User: How can an antibody grip a mostly helical surface where greasy side chains lie among charged ones? The target is an FCD domain-containing protein from Solirubrobacter, and the binder is an antibody Fv.

Target: MSAFELHNQLLELHAERHLAEETGVARIGSYMADLERDIARSHAAFVGAAVTEIATFHAQLSGPNFG

Starting Fv: VH: EVQLVESGGGLVQPGGSLRLSCAASGFISGLRNENWVRQAPGKGLEWVGEIVTLGKRSDTHYAESVKGRFTISRDDSKNSLYLQMNSLKTEDTAVYYCAREEVPEKGGGWFRNTKDPWGQGTTVTVSS VL: DIVMTQTPLSLSVTPGQPASISCKSSQSLLNSDGKTYLNWVLQKPGQSPQRLIYEVSNRLSGVPDRFSGSGSGTDFTLKISRVEAEDVGVYYCMQDLETITFGQGTKLEIK

The two are predicted to dock like this:
Amino acid sequence: MSAFELHNQLLELHAERHLAEETGVARIGSYMADLERDIARSHAAFVGAAVTEIATFHAQLSGPNFG
Amino acid sequence: EVQLVESGGGLVQPGGSLRLSCAASGFISGLRNENWVRQAPGKGLEWVGEIVTLGKRSDTHYAESVKGRFTISRDDSKNSLYLQMNSLKTEDTAVYYCAREEVPEKGGGWFRNTKDPWGQGTTVTVSS
Amino acid sequence: DIVMTQTPLSLSVTPGQPASISCKSSQSLLNSDGKTYLNWVLQKPGQSPQRLIYEVSNRLSGVPDRFSGSGSGTDFTLKISRVEAEDVGVYYCMQDLETITFGQGTKLEIK
């Protein structure tokens, strides 16, 4: 997934957390543990994708194609 | 308005299996707290288990008396809730109700003050 | 599990008179979100159960205002200000903090 797609996924997960808190679903520990795991995984994936895409863009500016 | 109809009850021998269905008609939201509740003859209400759904995420919980033997699932394409009952015991004899709490999504918030529909019940008899 | 204890288990009331049902939980039903997860459920003779009250005191749609709930922590009360013939049935308190448990039920009859 692209950094952009992972960012949108992360926004959706944070919105889910907010709704769980508003609706009282957040009182359910196993639900929240699963949700927090997904947030952590998506955040790590987002950071990794963003770093890779920045490095790729930087290489295209500095690489052998000075077009 | 949501309407719930249970089915699949019947007579079964101890150790047997039975699958109950709860079909819903009408509006289905992204948040659902769906429950199975039973009532043994002449007794009070006893919670069996729940499935809680927010968006795509679901979580199930069961009463200790049924944990490991019963499984709750749903099929969104059929708008249906299921209770798979295995290793049935005579103590499982009851009328089984499905009950549903929908929390409608509205303007970034959720509202709980709606009618909480219950089905009519389906009877399970476990007898040798 | 949270144990829910109701008193009385049976109640006979003259029409037009008030009724009161007590419910005690084995532990606090107050959650960290500031809400208390205590409900009242009525099962009329020959009918499916129906929820009357959620979060201690909030009536569901269509529930008459003669029904009121109160309490906090572990002690809760359902009051009917003027009992009517259609109020007969079994009343259950129910907690839904993480799991769900019901009280034993209180049978309300007209005398």

Advisor: It has to cover nonpolar surface while leaving charged groups either a partner or access to water. All structures and binding effects here are computed, not measured, and may be mistaken. Numbering runs sequentially along each chain, with no antibody scheme.

User: The first round puts glutamate in place of light Leu97, whose backbone hydrogen-bonds to target Arg27. What happens?

Advisor: Predicted binding is reduced, so the start remains the current lead. No reliable pose emerges to explain why, but a nearby arginine evidently does not guarantee that an acid helps.

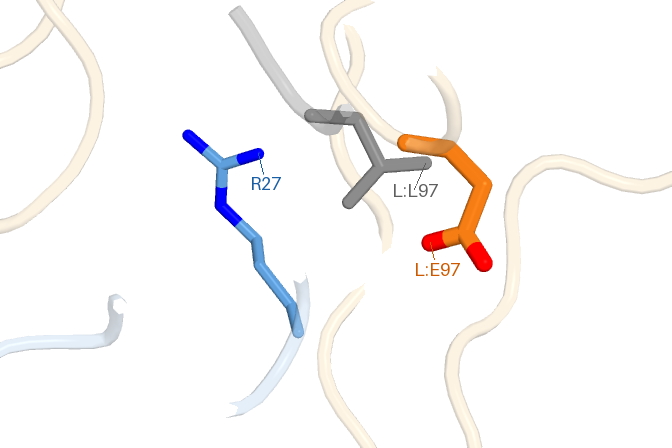
Glutamate (orange) in place of light Leu97 (gray), with target Arg27 (blue). Only one of the repeated predictions is pictured each time, with dashes for its possible hydrogen bonds; only those that persist from model to model count as bonds in the text.

User: What about glycine in place of both heavy Arg57 and Asp59? The arginine forms salt bridges with target Glu16, Asp34 and Asp38 and lies against Tyr31 and Leu35. The aspartate hydrogen-bonds to target Ser30 and the Tyr31 backbone.

Advisor: Predicted binding is sharply reduced, and the complex cannot be modelled with confidence. Lost polar contacts and a floppier CDR-H2 could both contribute.

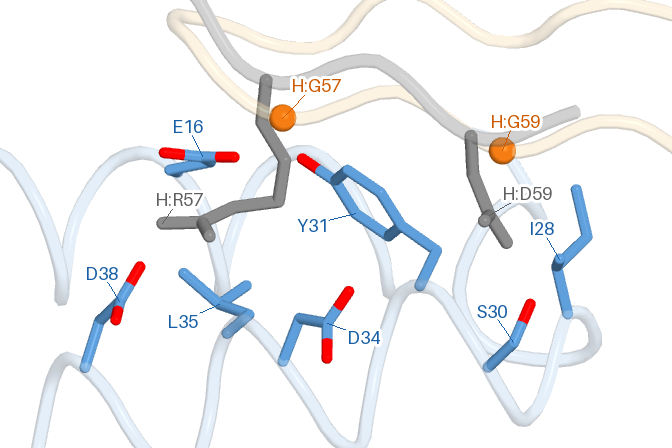
Glycine in place of heavy Arg57 and Asp59, with target Glu16, Ser30, Tyr31, Asp34 and Asp38.

User: And histidine in place of heavy Gly109, which grazes target Glu22 from CDR-H3?

Advisor: This reduces predicted binding. The pose is uncertain, though the loop may need glycine's small size or flexibility.

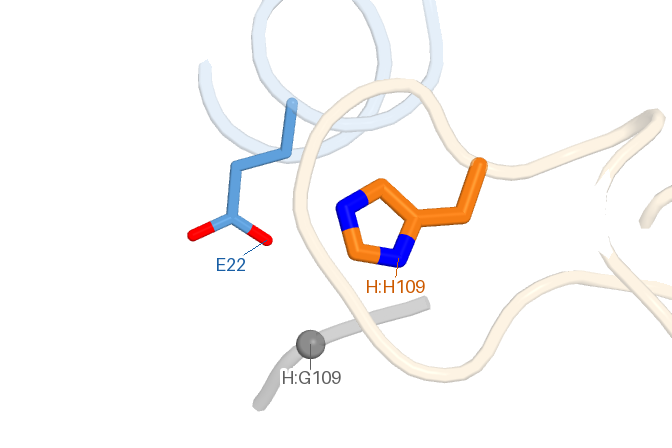
Histidine in place of heavy Gly109, overlaid on the earlier pose, with target Glu22.

User: How does threonine fare in place of heavy Leu31, a CDR-H1 residue resting on target Thr23?

Advisor: Predicted binding is essentially unchanged, and leucine stays. Threonine only brushes target Leu19, suggesting that the Thr23 contact is worth little.

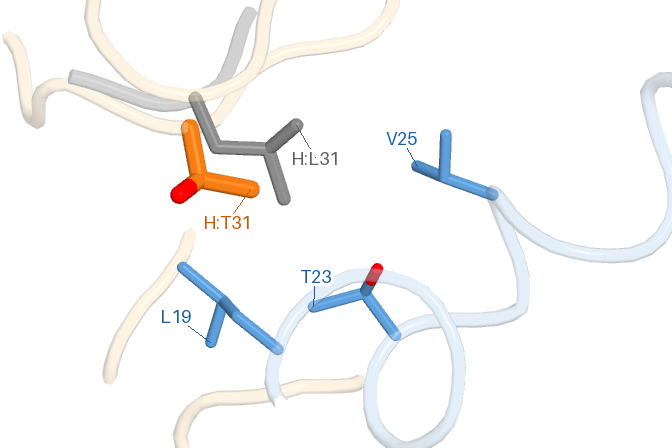
Threonine in place of heavy Leu31, with target Leu19, Thr23 and Val25.

User: Light Asp96 holds target Arg27 through a salt bridge and a backbone hydrogen bond. What does glutamate do in its place?

Advisor: It leaves predicted binding about unchanged and is not kept. The hydrogen bond survives without the salt bridge, so that charge pair may add little.

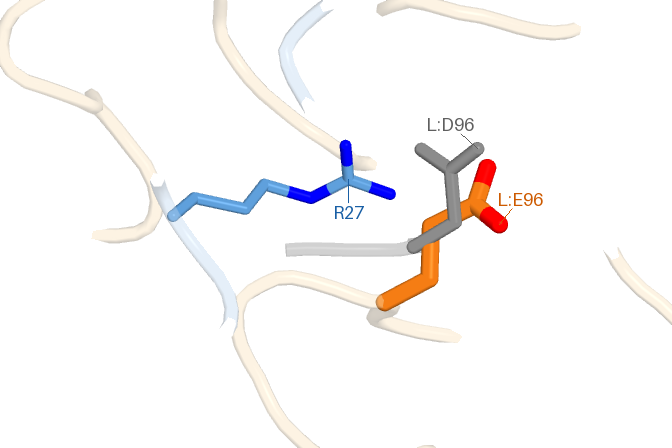
Glutamate in place of light Asp96, with target Arg27.

User: Suppose serine goes in place of heavy Arg57, the partner of the target's acids, and asparagine in place of heavy Trp110, which leans on target Leu19?

Advisor: Predicted binding is greatly reduced, with no dependable pose. Losing the salt bridges is a plausible cause, but this round cannot separate the two mutations.

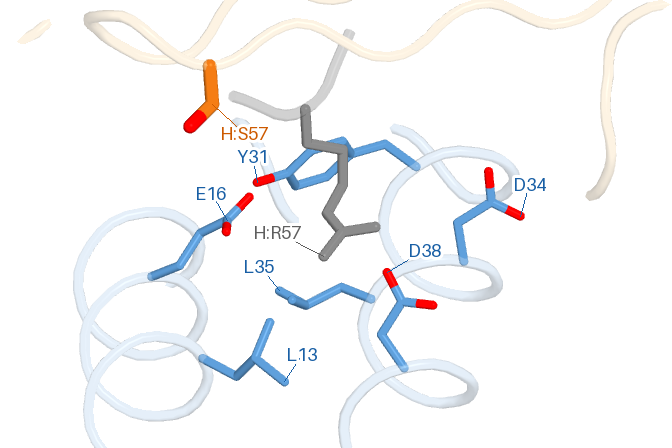
Serine in place of heavy Arg57, with target Glu16, Tyr31, Asp34 and Asp38.

User: What about aspartate in place of light Leu97, with its backbone bond to target Arg27?

Advisor: As with glutamate, predicted binding is reduced and the pose is unresolved. Perhaps another acid beside light Asp96 is unfavorable for CDR-L3.

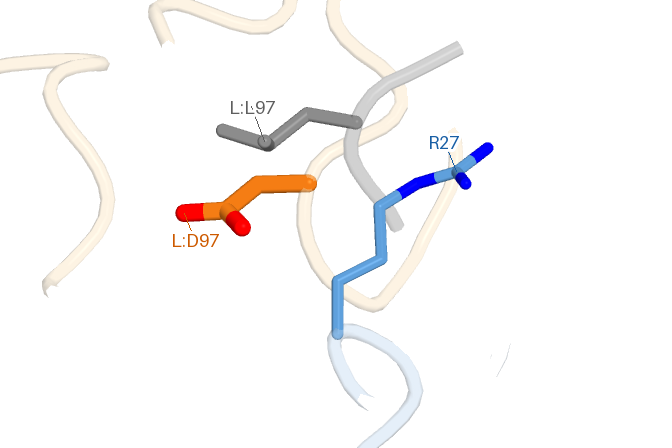
Aspartate in place of light Leu97, with target Arg27.

User: Heavy Leu54 touches target Glu16, Leu19, Ala20 and Tyr31, while heavy Trp110 meets target Leu19. What comes of asparagine in place of Leu54 with isoleucine in place of Trp110?

Advisor: Predicted binding is improved, and this variant becomes the current lead. Asn54 hydrogen-bonds to target Glu16, while Ile110 makes no lasting contact. Heavy Leu31 gains packing against target Val25, and heavy Val52 against target Tyr31. Heavy Arg57 loses its packing against Glu16 but keeps the salt bridge, and light Leu97 loses its bond to target Arg27. An amide may suit the acidic neighbor better than leucine does, though neither mutation can be credited alone.

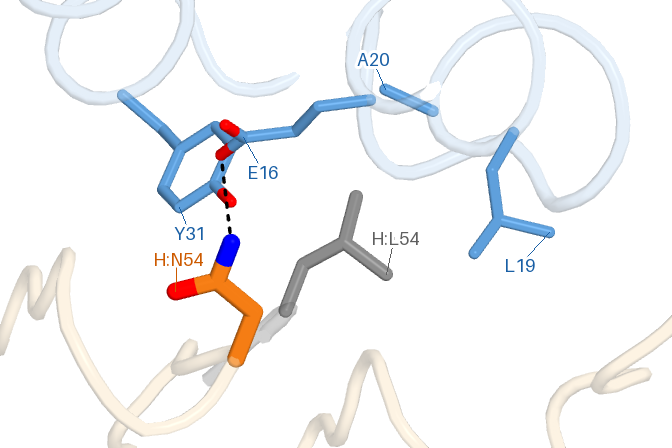
Asparagine in place of heavy Leu54, with target Glu16, Leu19, Ala20 and Tyr31.

User: On that lead, heavy Arg57 still pairs with target Glu16, Asp34 and Asp38. What if the only mutation is glycine in its place?

Advisor: Predicted binding is strongly reduced, and no trustworthy pose remains. This isolates the arginine, whose positive, hydrogen-bonding tip probably anchors the antibody at the acidic cluster.

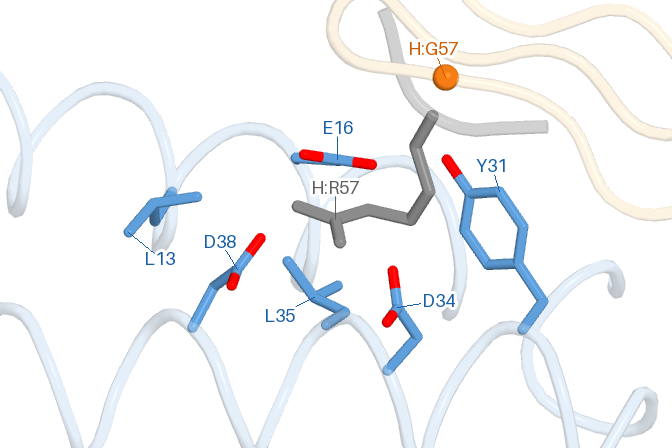
Glycine in place of heavy Arg57, overlaid on the earlier pose, with target Glu16, Asp34 and Asp38.

User: And serine in place of that salt-bridging Arg57, with threonine in place of heavy Asp59, the partner of target Ser30 and Tyr31?

Advisor: The pair greatly reduces predicted binding. The geometry is uncertain, but short hydroxyl side chains presumably lack the needed reach and charge. Asp59's own share is unknown.

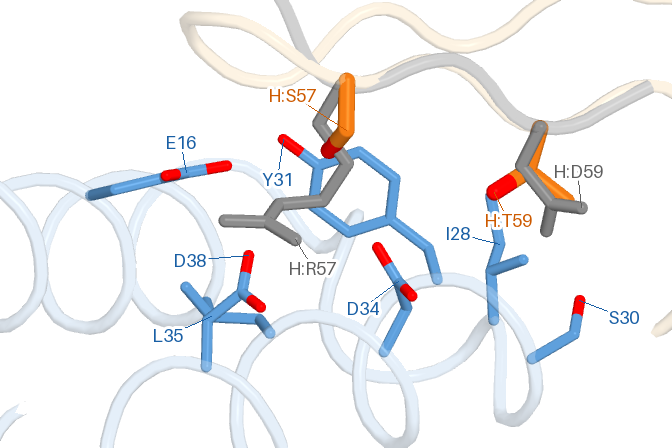
Serine in place of heavy Arg57 and threonine in place of heavy Asp59, overlaid on the earlier pose, with target Glu16, Ser30, Tyr31, Asp34 and Asp38.

User: Heavy Arg57 also lies against target Tyr31 and Leu35. How does tyrosine do in its place?

Advisor: Again predicted binding is sharply reduced, without a credible pose. Bulk apparently cannot stand in for a positive charge on a long, flexible stem.

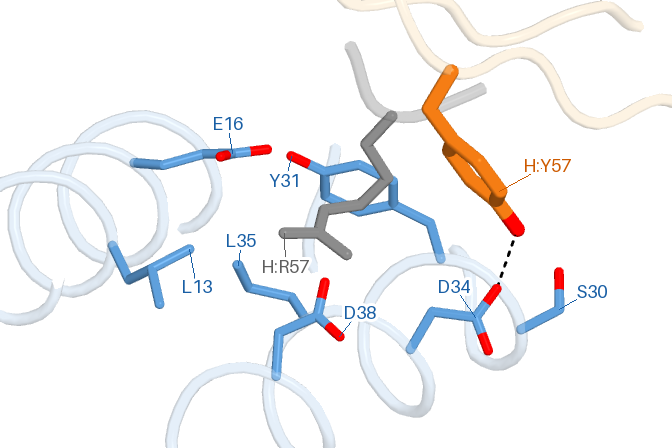
Tyrosine in place of heavy Arg57, with target Glu16, Tyr31, Asp34, Leu35 and Asp38.

User: What about phenylalanine in place of heavy Asn33, which has no consistent contact with the target?

Advisor: Predicted binding is improved, and Phe33 joins the current lead. Its ring settles against target Val25 and Ile28, probably burying nonpolar surface that asparagine leaves unused. Heavy Val52 gives up its Val25 contact, and heavy Lys106 now meets target Glu22.

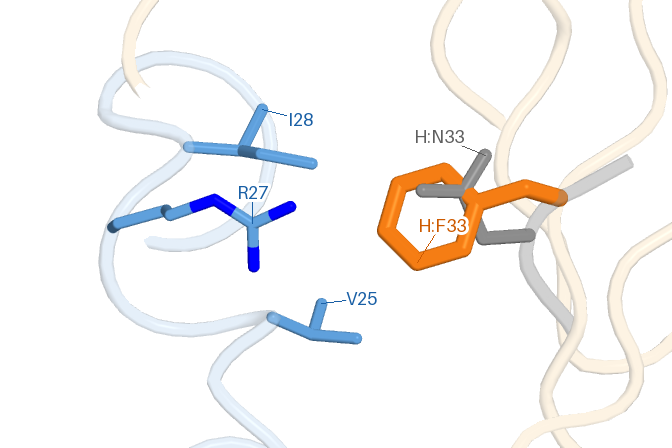
Phenylalanine in place of heavy Asn33, with target Val25, Arg27 and Ile28.

User: And leucine in place of heavy Val103, which now rests on target Thr23 and Val25?

Advisor: This improves predicted binding and is carried forward. Leu103 contacts only Thr23, while heavy Val52 regains target Val25. The longer side chain may let its neighbors fit better, though the contacts alone do not explain the gain.

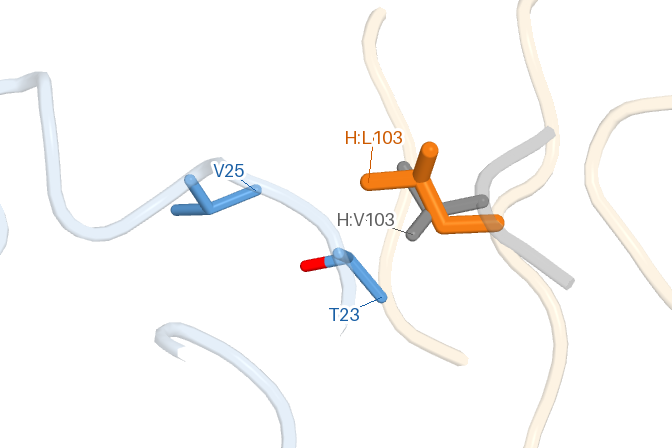
Leucine in place of heavy Val103, with target Thr23 and Val25.

User: Heavy Arg112 skims target Thr23, and light Tyr37 lies against target Arg27. What follows from histidine in place of Arg112 and phenylalanine in place of Tyr37?

Advisor: Predicted binding is greatly reduced. Phe37 still meets Arg27, His112 has no stable contact, and heavy Arg57 loses a hydrogen bond to the target Asp34 backbone. These modest shifts hardly account for so large a drop, and either mutation could be responsible.

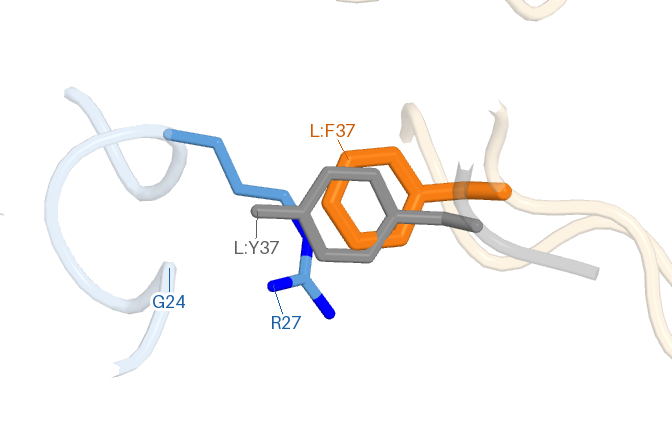
Phenylalanine in place of light Tyr37, with target Gly24 and Arg27.

User: Heavy Leu31 now sits against target Leu19 and Val25. What does threonine do in its place on this lead?

Advisor: This time predicted binding is reduced. Threonine only grazes those residues, although heavy Asn54 gains a hydrogen bond to target Tyr31. Leucine seems to matter more once it has nonpolar partners, which would explain why the same mutation is neutral in the starting design.

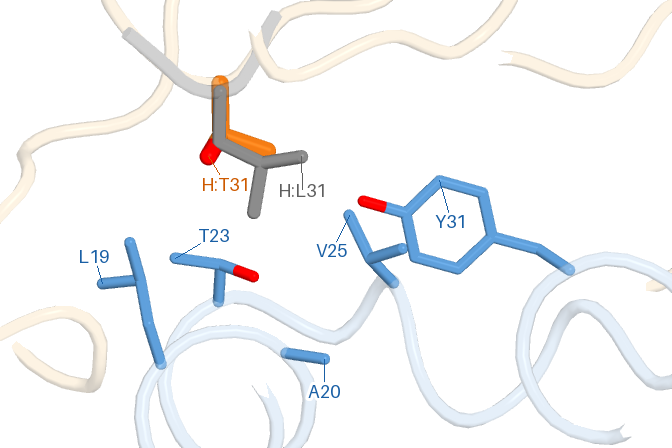
Threonine in place of heavy Leu31, with target Leu19, Val25 and Tyr31.

User: And lysine in place of heavy Leu31, against the same target Leu19 and Val25?

Advisor: With lysine, predicted binding is strongly reduced. No reliable pose is available, but bringing a charge onto that greasy patch is probably costly.

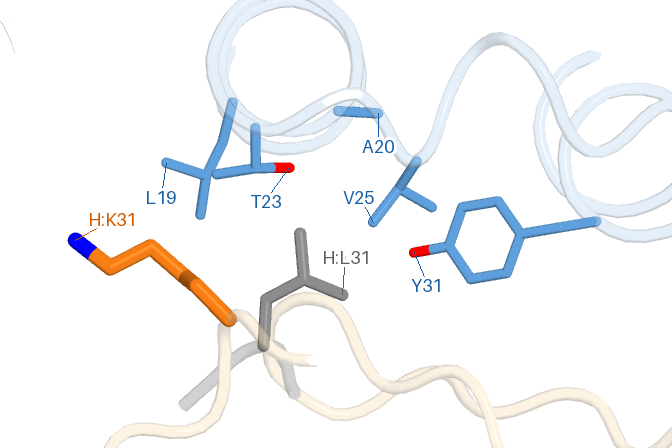
Lysine in place of heavy Leu31, with target Leu19, Thr23 and Val25.

User: Which design ranks highest overall?

Advisor: It is the current lead, whose heavy chain carries phenylalanine in place of Asn33, asparagine in place of Leu54, leucine in place of Val103 and isoleucine in place of Trp110. Predicted binding is greatly improved over the start, with moderate confidence in the modelled interface.

Final Fv: VH: EVQLVESGGGLVQPGGSLRLSCAASGFISGLRFENWVRQAPGKGLEWVGEIVTNGKRSDTHYAESVKGRFTISRDDSKNSLYLQMNSLKTEDTAVYYCAREELPEKGGGIFRNTKDPWGQGTTVTVSS VL: DIVMTQTPLSLSVTPGQPASISCKSSQSLLNSDGKTYLNWVLQKPGQSPQRLIYEVSNRLSGVPDRFSGSGSGTDFTLKISRVEAEDVGVYYCMQDLETITFGQGTKLEIK

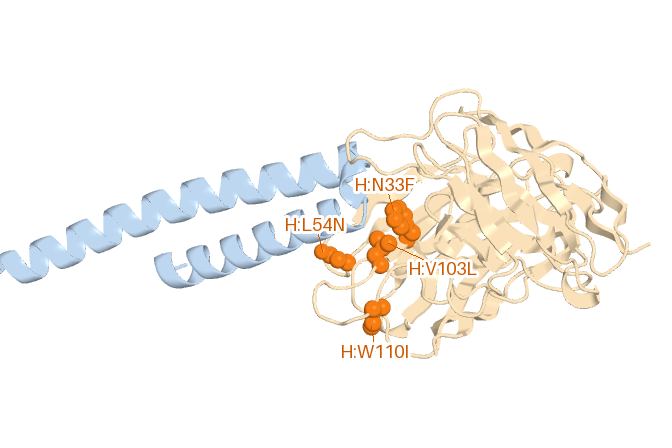
The whole final complex, with the target pale blue, the binder pale orange and side chains that differ from the start as orange spheres.

User: What does this target want from a binder?

Advisor: The predictions most clearly favor arginine at heavy 57, facing target Glu16, Asp34 and Asp38. Around it, heavy Asn54 hydrogen-bonds to target Glu16, and heavy Asp59 and His61 to target Ser30, though their individual worth is untested. They also favor nonpolar side chains over target Leu19, Thr23, Val25 and Ile28, supplied by heavy Leu31, Phe33, Val52 and Leu103. Light Tyr37 and Asp96 meet target Arg27, with glutamate tolerated at light 96.

They disfavor replacing heavy Arg57, putting threonine or lysine at a well-packed heavy 31, histidine at heavy 109, acids at light 97, and histidine at heavy 112 combined with phenylalanine at light 37.